# Designing a minibinder for a Thalassospira DUF7768 protein

The target is a DUF7768 domain-containing protein from Thalassospira.

Target sequence: MNCIILETPYMYRHDDPCERLLGQLRNITYGRLAMNDCVVNHGESPYGSHLLLTQPFVLNDDEPRERELGINAGFQWHDRADYSVFYVDLGISSGMERGISNVEQKGVAAIRRNLPGWENACNETPRETLTRLGLYTDVELDAILTFSVEVNPAAALAGFK

Starting binder: MSRRERRRERREEVLREIMREFAEFQREVVSRASGSNEEVLREILRELEDAANYAIIAVLTYPRDIERPLREARAYIRELREELEER

This is the structural model for those sequences.
């Protein structure tokens, strides 16, 4: 069983808070399904540092210093893995570009892969993809919209001079 | 009502409770706004947004232990409230 570094997008950038949260959820969902694909369909032992090190009480990816610590910590596993796998259905994020550069610098093999069932995701909004997947109910996805309206620190911050 | 339906209803209930907790705390922070503390409140509101986004995603992505995200959200709000009171 090969030990591999899994690379998928994590952060989703958008001006609208609801779209940011939906995009974040889509990316996390994609990463977890890609991890499943590694284990189930490829017999691999995957490690996804971007899914592990961004959890609460570990590192805050929104803090530049902590983001660098997390990226560098993850890169140490490139020296120990059999190869890296990049799942590319959602494109290549800036974090994934850094991973590509690191594997090229270190001479580590890199494999590009597509996840079954995500062929159309690049032509969909995050909401459309999440709805089509059926892993979350419409009530759950609508809660994200309600939350983004009611808990809106950006709007609250705009009230300060 | 099936076991799956009960679990779904519980997850929806937890989502609503988390949303209520964060919305109430946001209103509390805003109610304390003055000319002298705006920068501190902006920092607390940014931390609140990060915590709230994580809690919502955690409930949606941890199907077996949905009470944990609620407990963590409450603990984090307590920490932010303590920070607010110190400032």
């Amino acid at each position: 069983m090969n030990c591999i570094i899994l690379e998928t997008p994590y952060m989703y950038r958008h001006d609208d808070p609801c779209e940011r949260l939906l995009g974040q959820l889509r990316n996390i969902t994609y990463g977890r399904l890609a991890m499943n694909d590694c284990v189930v369909n490829h017999g691999e032992s995957p490690y996804g540092s971007h899914l592990l090190l961004t959890q609460p009480f570990v590192l805050n990816d929104d803090e530049p210093r902590e983001r660098e610590l997390g990226i560098n910590a993850g890169f140490q596993w490139h020296d120990r893995a059999d190869y890296s796998v990049f799942y590319v259905d959602l494109g290549i994020s800036s974090g994934m570009e850094r991973g590509i550069s690191n594997v090229e610098q270190k001479g580590v093999a890199a494999i590009r892969r597509n996840l079954p069932g995500w062929e159309n995701a690049c032509n969909e909004t995050p909401r459309e993809t999440l709805t089509r997947l059926g892993l979350y109910t419409d009530v759950e996805l609508d809660a994200i919209l309600t939350f983004s309206v009611e808990v809106n620190p950006a709007a609250a911050l705009a009230g300060f001079k | 009502m099936s076991r799956r339906e009960r679990r779904r209803e519980r997850r929806e209930e937890v989502l609503r409770e988390i949303m209520r907790e964060f919305a109430e705390f946001q209103r509390e922070v805003v109610s304390r706004a003055s000319g002298s503390n705006e920068e501190v409140l902006r920092e607390i509101l940014r931390e609140l947004e990060d915590a709230a986004n994580y809690a919502i995603i955690a409930v949606l992505t941890y199907p077996r232990d949905i009470e944990r995200p609620l407990r963590e959200a409450r603990a984090y709000i307590r920490e932010l409230r303590e920070e607010l009171e110190e400032r």

All structures and binding effects here are computed rather than measured.

## Glu12 to Ala, Leu45 to Gln, Ala52 to Ser

What happens when the binder takes Ala12 in helix 1, and Gln45 and Ser52 in helix 2? Computed binding goes down. The original residues touch the target's Val139, Leu157 and Phe160, and Phe147, respectively. The variant has no reliable pose, but polar groups plausibly suit those hydrophobic partners poorly. The starting binder remains the working design.

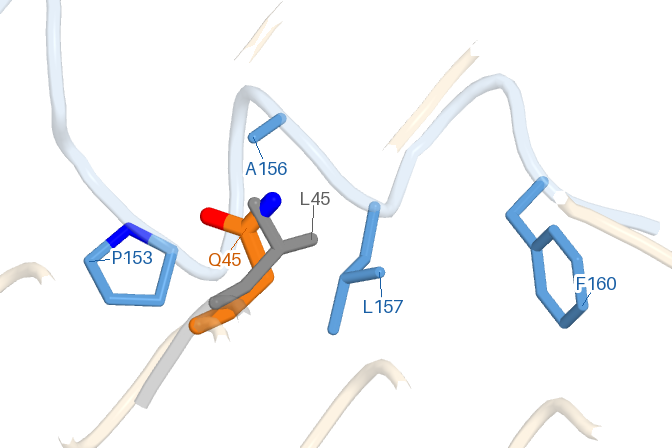
Leu45 to Gln near the target's Leu157 and Phe160, with the old side chain gray, the new one orange and target residues blue. Throughout, dashed lines are the polar contacts of just the one model drawn; only those that persist from model to model count as bonds in the text.

## Arg46 to Ser, Glu49 to Arg, Leu60 to Ile

How does helix 2 fare with Ser46, Arg49 and Ile60? It underperforms in silico, and its placement becomes uncertain. Arg46 only grazes the target, while Leu60 rests against the target's Leu25, Glu140 and Ile144. Glu49 forms a salt bridge with the target's Arg20, so reversing its charge may cause repulsion. The mutations are dropped.

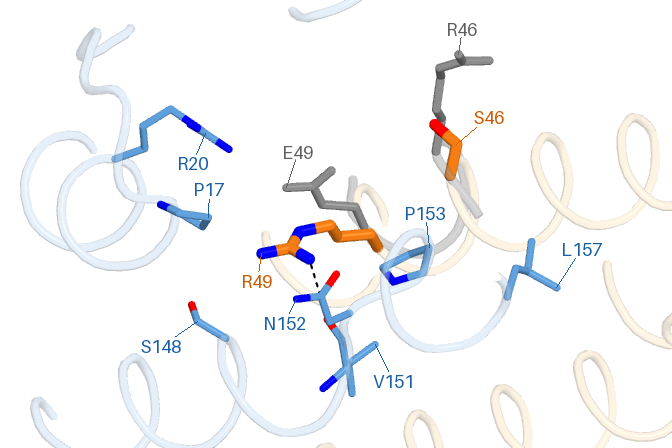
Glu49 to Arg and Arg46 to Ser near the target's Arg20, Pro153 and Leu157.

## Ala23 to Thr, Asp50 to Glu, Leu60 to Phe

What do Thr23 in helix 1 and Glu50 and Phe60 in helix 2 bring? They are expected to hurt and are not kept. Ala23 hardly reaches the target, and Glu50 preserves a negative charge that lay near the target's Asp62. Phenylalanine may crowd leucine's site, though no dependable pose shows this.

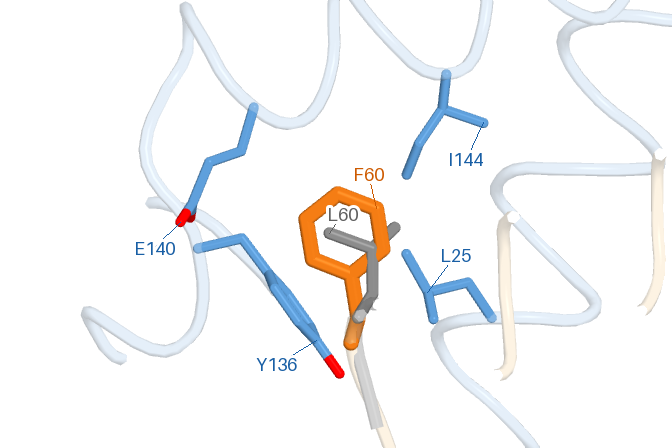
Leu60 to Phe among the target's Leu25, Tyr136, Glu140 and Ile144.

## Arg11 to Gln, Gln26 to Leu, Glu38 to Met

What follows from Gln11 and Leu26 in helix 1, with Met38 in helix 2? The modelled interface deteriorates, with no clear docking, so the working design stands. Glu38 lay against the target's Phe160. Arg11 paired with the target's Glu140, and Gln26 hydrogen-bonded to the target backbone at Glu150 and Asn152. Their replacements cannot reproduce the salt bridge or those side-chain bonds.

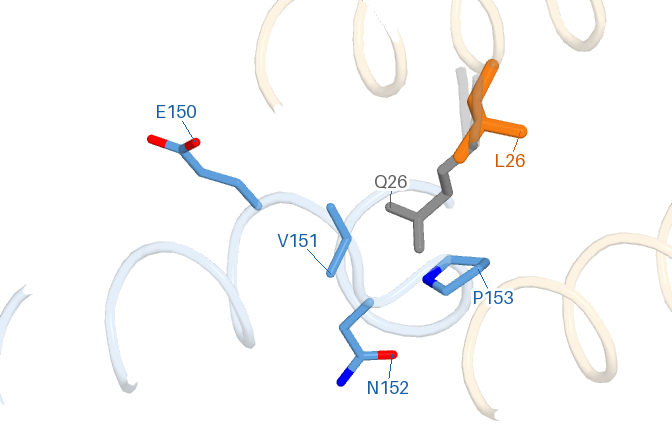
Gln26 to Leu beside the target's Glu150, Val151 and Asn152.

## Phe22 to Tyr, Arg42 to Gln, Ile56 to Thr

How does the binder respond to Tyr22 in helix 1 and Gln42 and Thr56 in helix 2? This step is predicted to be harmful and is discarded. Phe22 and Ile56 cover the target's Val151 and Phe147, where hydroxyl groups could be costly to bury. Arg42 hydrogen-bonds to the target backbone at Leu157 and Phe160. The new contacts cannot be placed reliably.

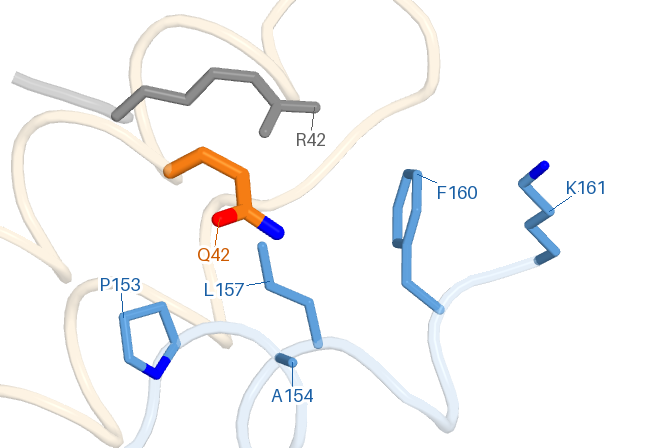
Arg42 to Gln near the target's Leu157, Phe160 and Lys161.

## Met19 to Val

What does valine do at position 19 of helix 1? Computed binding goes up sharply, and Val19 enters the working design. Methionine touched the target's Ala143, Thr146 and Phe147. Valine keeps Phe147 and adds Glu150, while the binder's Leu15 takes over Ala143.

A compact side chain may let the helix seat better. The gain comes despite losses in helix 2, where Arg42 and Leu45 leave the target's Phe160 and Arg42 gives up its bond to the target's Leu157.

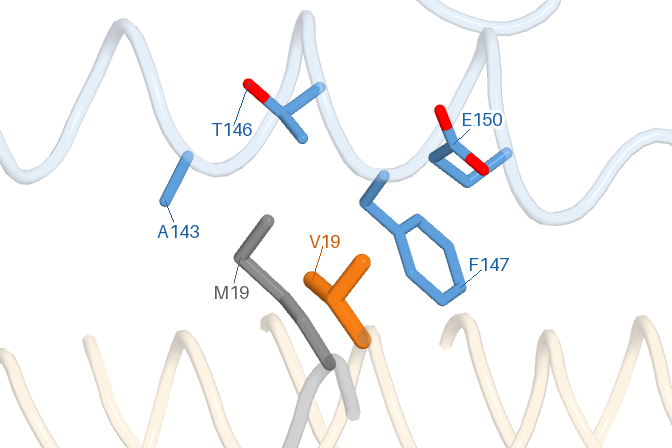
Met19 to Val against the target's Ala143, Thr146, Phe147 and Glu150.

## Glu12 to Ala, Glu49 to His, Glu72 to Arg

What comes of placing Ala12, His49 and Arg72 in helices 1, 2 and 3? The variant underperforms in silico and is set aside. His49 trades the salt bridge with the target's Arg20 for contact with its Val151. Ala12 nearly loses the target's Val139, and Arg72 lets go of its Phe57. Any of these losses could contribute.

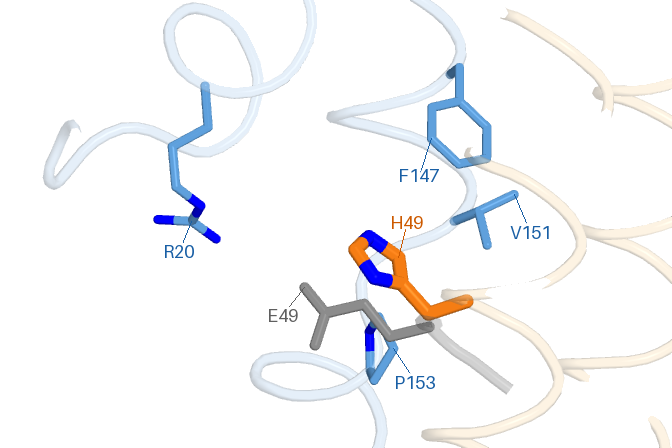
Glu49 to His near the target's Arg20, Phe147, Val151 and Pro153.

## Glu12 to Ala, Glu49 to His, Tyr62 to His

What if Ala12 and His49 come with His62, in the loop after helix 2? Computed binding goes down, and nothing is carried forward. Position 62 makes only glancing contact either way. His49 lies against the target's Phe147, Val151 and Pro153, while Ala12 again scarcely reaches its Val139. Both shared mutations are suspects, since neither is tested alone.

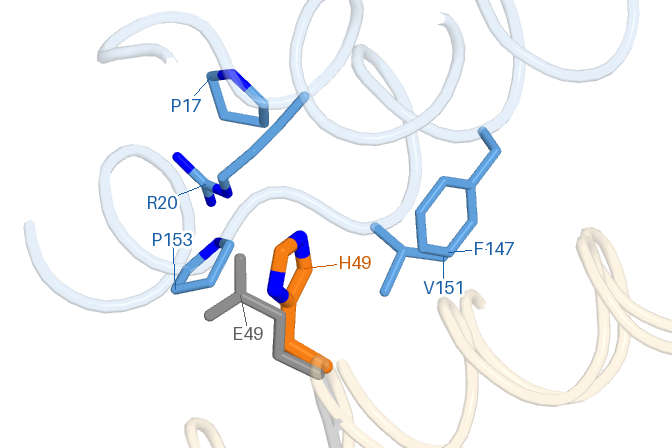
Glu49 to His with the target's Pro17, Arg20, Phe147, Val151 and Pro153.

## Gln26 to Ile, Ile56 to Pro, Ile57 to Phe

How do Ile26 in helix 1 and Pro56 and Phe57 in helix 2 perform? The modelled interface deteriorates badly, and they are rejected. No trustworthy pose emerges. Isoleucine cannot make Gln26's hydrogen bonds, and proline may kink the helix over the target's Phe147. Phenylalanine also adds bulk where Ile57 met the target's Leu21 and Leu25.

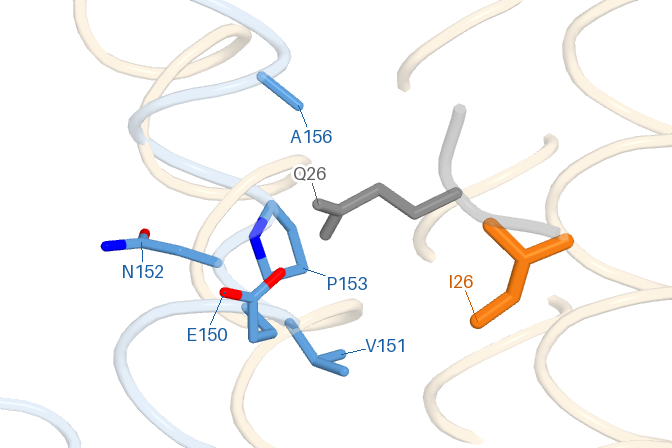
Gln26 to Ile, laid onto the earlier design's pose, near the target's Glu150, Val151 and Asn152.

## Leu41 to Phe, Leu45 to Ile, Asn53 to Leu

What is the effect of Phe41, Ile45 and Leu53 in helix 2? They are expected to hurt greatly and are left behind. The original residues meet the target's Phe160, Leu157 and Leu21, respectively. All the replacements are hydrophobic, like those partners, so shape may be the problem, but the docking is too uncertain to tell.

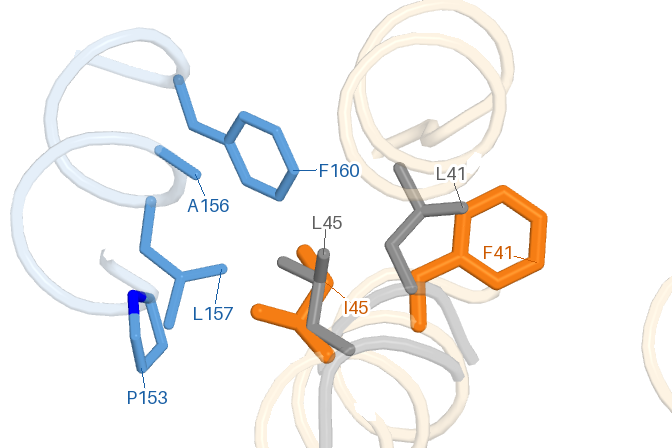
Leu45 to Ile and Leu41 to Phe near the target's Leu157 and Phe160.

## Glu38 to Asp, Glu49 to Val, Tyr62 to Met

Where do Asp38 and Val49 in helix 2, plus Met62 in the loop, lead? Computed binding goes down steeply, so the working design is unchanged. The shorter Asp38 may miss the target's Phe160, and Val49 cannot pair with its Arg20. Tyr62 had little contact to lose. Without a credible pose, the cause stays open.

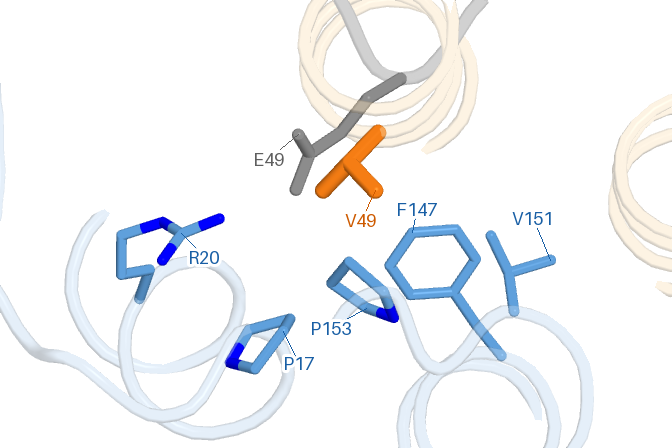
Glu49 to Val near the target's Arg20, Phe147 and Pro153.

## Arg42 to Lys, Leu45 to Gln, Ile57 to Gln

How does helix 2 behave with Lys42, Gln45 and Gln57? This step is predicted to be very harmful and is abandoned. Arg42 and Leu45 lay on the target's Leu157, and Ile57 on its Leu21 and Leu25. The variant finds no definite placement, perhaps because polar amides make poor partners for these leucines.

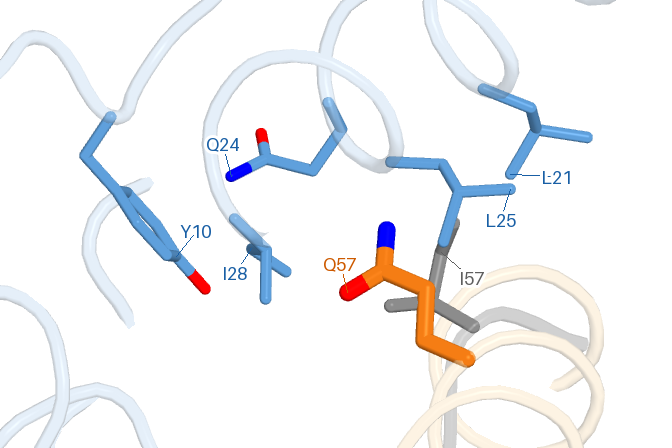
Ile57 to Gln near the target's Leu21, Gln24 and Leu25.

## Gln26 to Asn, Glu49 to Val, Leu60 to Met

What results from Asn26 in helix 1 with Val49 and Met60 in helix 2? The variant underperforms by a wide margin in silico and is not adopted. Asn26 still bonds to the target's Glu150 backbone but loses Asn152 and Ala156, suggesting that reach matters. Val49 exchanges the salt bridge for contact with the target's Pro17, and Met60 swaps the target's Ile144 for Tyr136. A new salt bridge from the binder's Arg27 to the target's Glu150 evidently does not compensate.

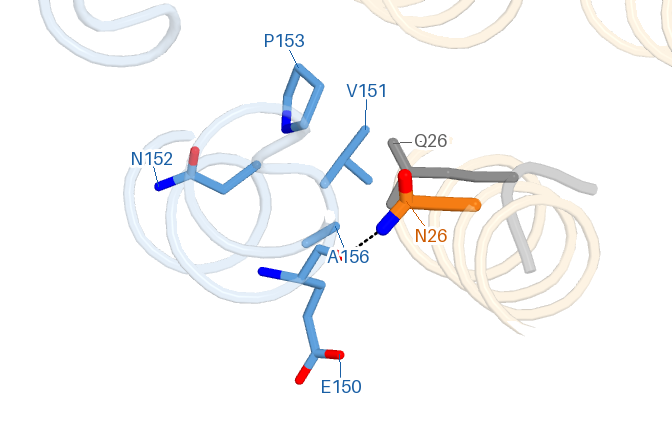
Gln26 to Asn beside the target's Glu150, Asn152 and Ala156.

## Arg46 to Ile, Glu49 to His, Ala52 to Gly

What do Ile46, His49 and Gly52 do together in helix 2? The modelled interface improves greatly, and all three join the working design. Ile46 brushes the target's Pro153, where arginine had no steady contact. Gly52 withdraws from the target's Phe147, which His49 and the binder's Phe22 now touch.

Removing alanine's methyl group may make room for these rings. The salt bridge to the target's Arg20 is evidently dispensable here, but His49 also appeared in weaker predictions, so the credit belongs to the combination.

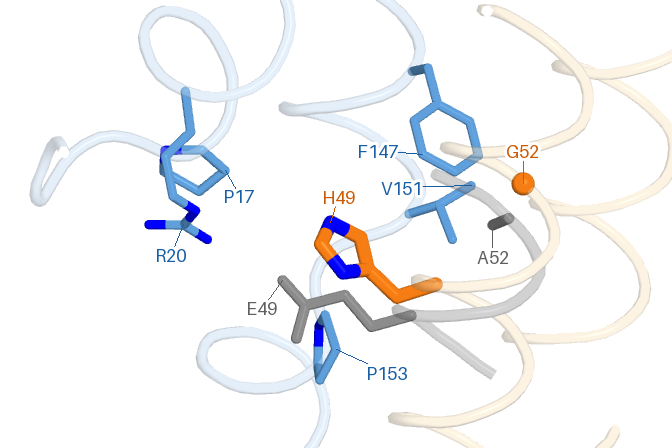
Glu49 to His and Ala52 to Gly near the target's Phe147, Val151 and Pro153.

## Arg8 to Trp, Leu60 to Tyr, Tyr62 to Ser

What about Trp8 in helix 1, Tyr60 in helix 2 and Ser62 in the loop? Computed binding goes far down, and none is retained. Trp8 moves from the target's Thr137 onto Val139 and Glu140. Nearby, the binder's Arg11 loses its salt bridge and Glu12 its hydrogen bond to the target's Thr137. Tyr60 leaves the target's Leu25 and Glu140, while Ser62 loses the bond to its Gln55. The bulky rings may displace this end of the binder.

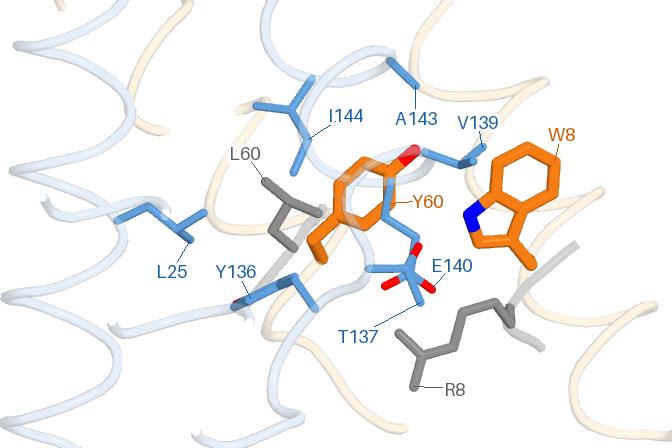
Leu60 to Tyr and Arg8 to Trp around the target's Leu25, Thr137, Glu140 and Ile144.

## Asn53 to Ala, Ile57 to Leu, Asp65 to Phe

How do Ala53 and Leu57 in helix 2 fare with Phe65 in the following loop? They outperform the working design in silico and are carried forward. Ala53 keeps contact with the target's Leu21, and Leu57 adds the target's Gln24 to Leu21 and Leu25. The binder's Leu45 and Ile46 settle onto the target's Pro153. Alanine and leucine both favor helices, which may contribute. Position 65 has no steady target contact before or after, so contacts do not explain its role.

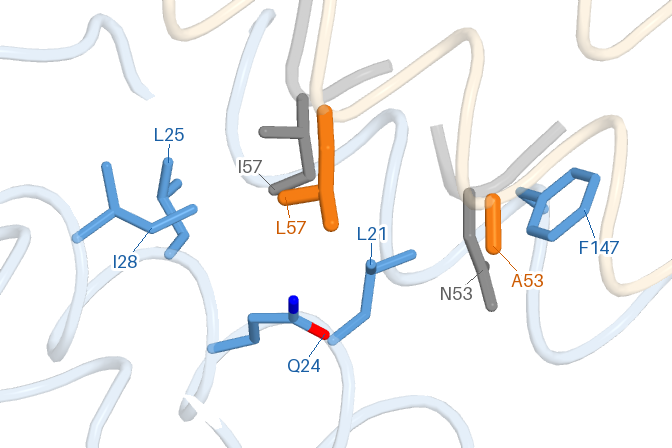
Ile57 to Leu and Asn53 to Ala near the target's Leu21, Gln24 and Leu25.

## Glu12 to Ile, Ala23 to Lys, Gly52 to Leu

What changes with Ile12 and Lys23 in helix 1 and Leu52 in helix 2? The modelled interface deteriorates markedly, and the mutations are dropped. Ile12 keeps the target's Val139 and removes a negative charge near Glu140, but forfeits the hydrogen bond to Thr137. Lys23 gains contact with the target's Glu150. Leu52 covers the target's Phe147 and Val151, while the binder's Val19 loses Thr146 and Phe147, and Leu48 loses Val151. The leucine may wedge its neighbors away.

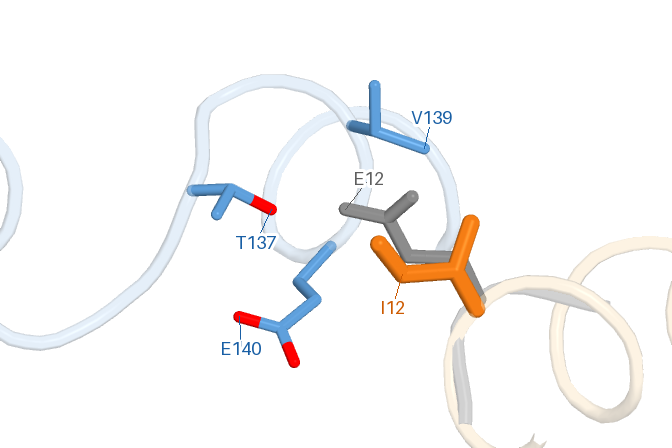
Glu12 to Ile beside the target's Thr137, Val139 and Glu140.

## The resulting design

The best design overall carries Val19, Ile46, His49, Gly52, Ala53, Leu57 and Phe65. It far outperforms the starting binder in silico, with a confidently predicted interface.

Final sequence: MSRRERRRERREEVLREIVREFAEFQREVVSRASGSNEEVLREILIELHDAGAYAILAVLTYPRFIERPLREARAYIRELREELEER

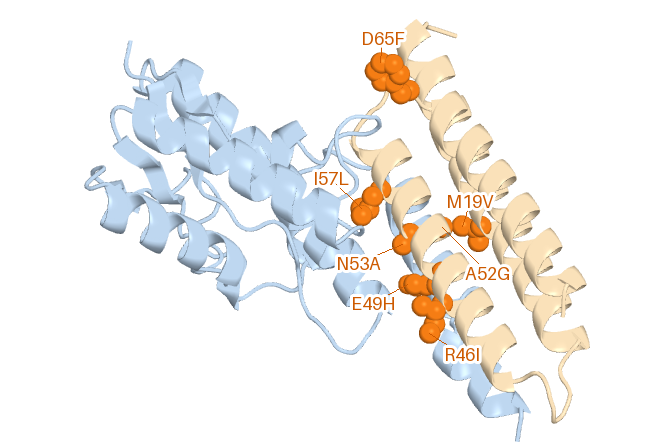
The final complex, with the target pale blue, the binder pale orange and side chains that differ from the start as orange spheres.

## What the target wants

The predictions favor a close hydrophobic fit around the target's Phe147, Val151 and Pro153, supplied by the binder's Val19, Phe22, Leu48, His49 and Ile56, with a tiny residue at 52. Only Val19 is tested alone, so the other preferences are tentative.

On one side, the binder's Ala53, Leu57 and Leu60 suit the target's Leu21, Leu25 and Ile144. On the other, the binder's Leu41 and Leu45 cover the target's Phe160 and Leu157. The favored designs also keep polar anchors: Arg11 for the target's Glu140, Glu12 for its Thr137, and Gln26 for its backbone at Glu150 and Asn152.

The predictions argue against losing those anchors, placing polar side chains at 45, 56 or 57, introducing proline into helix 2, or adding bulk at 8, 52 or 60.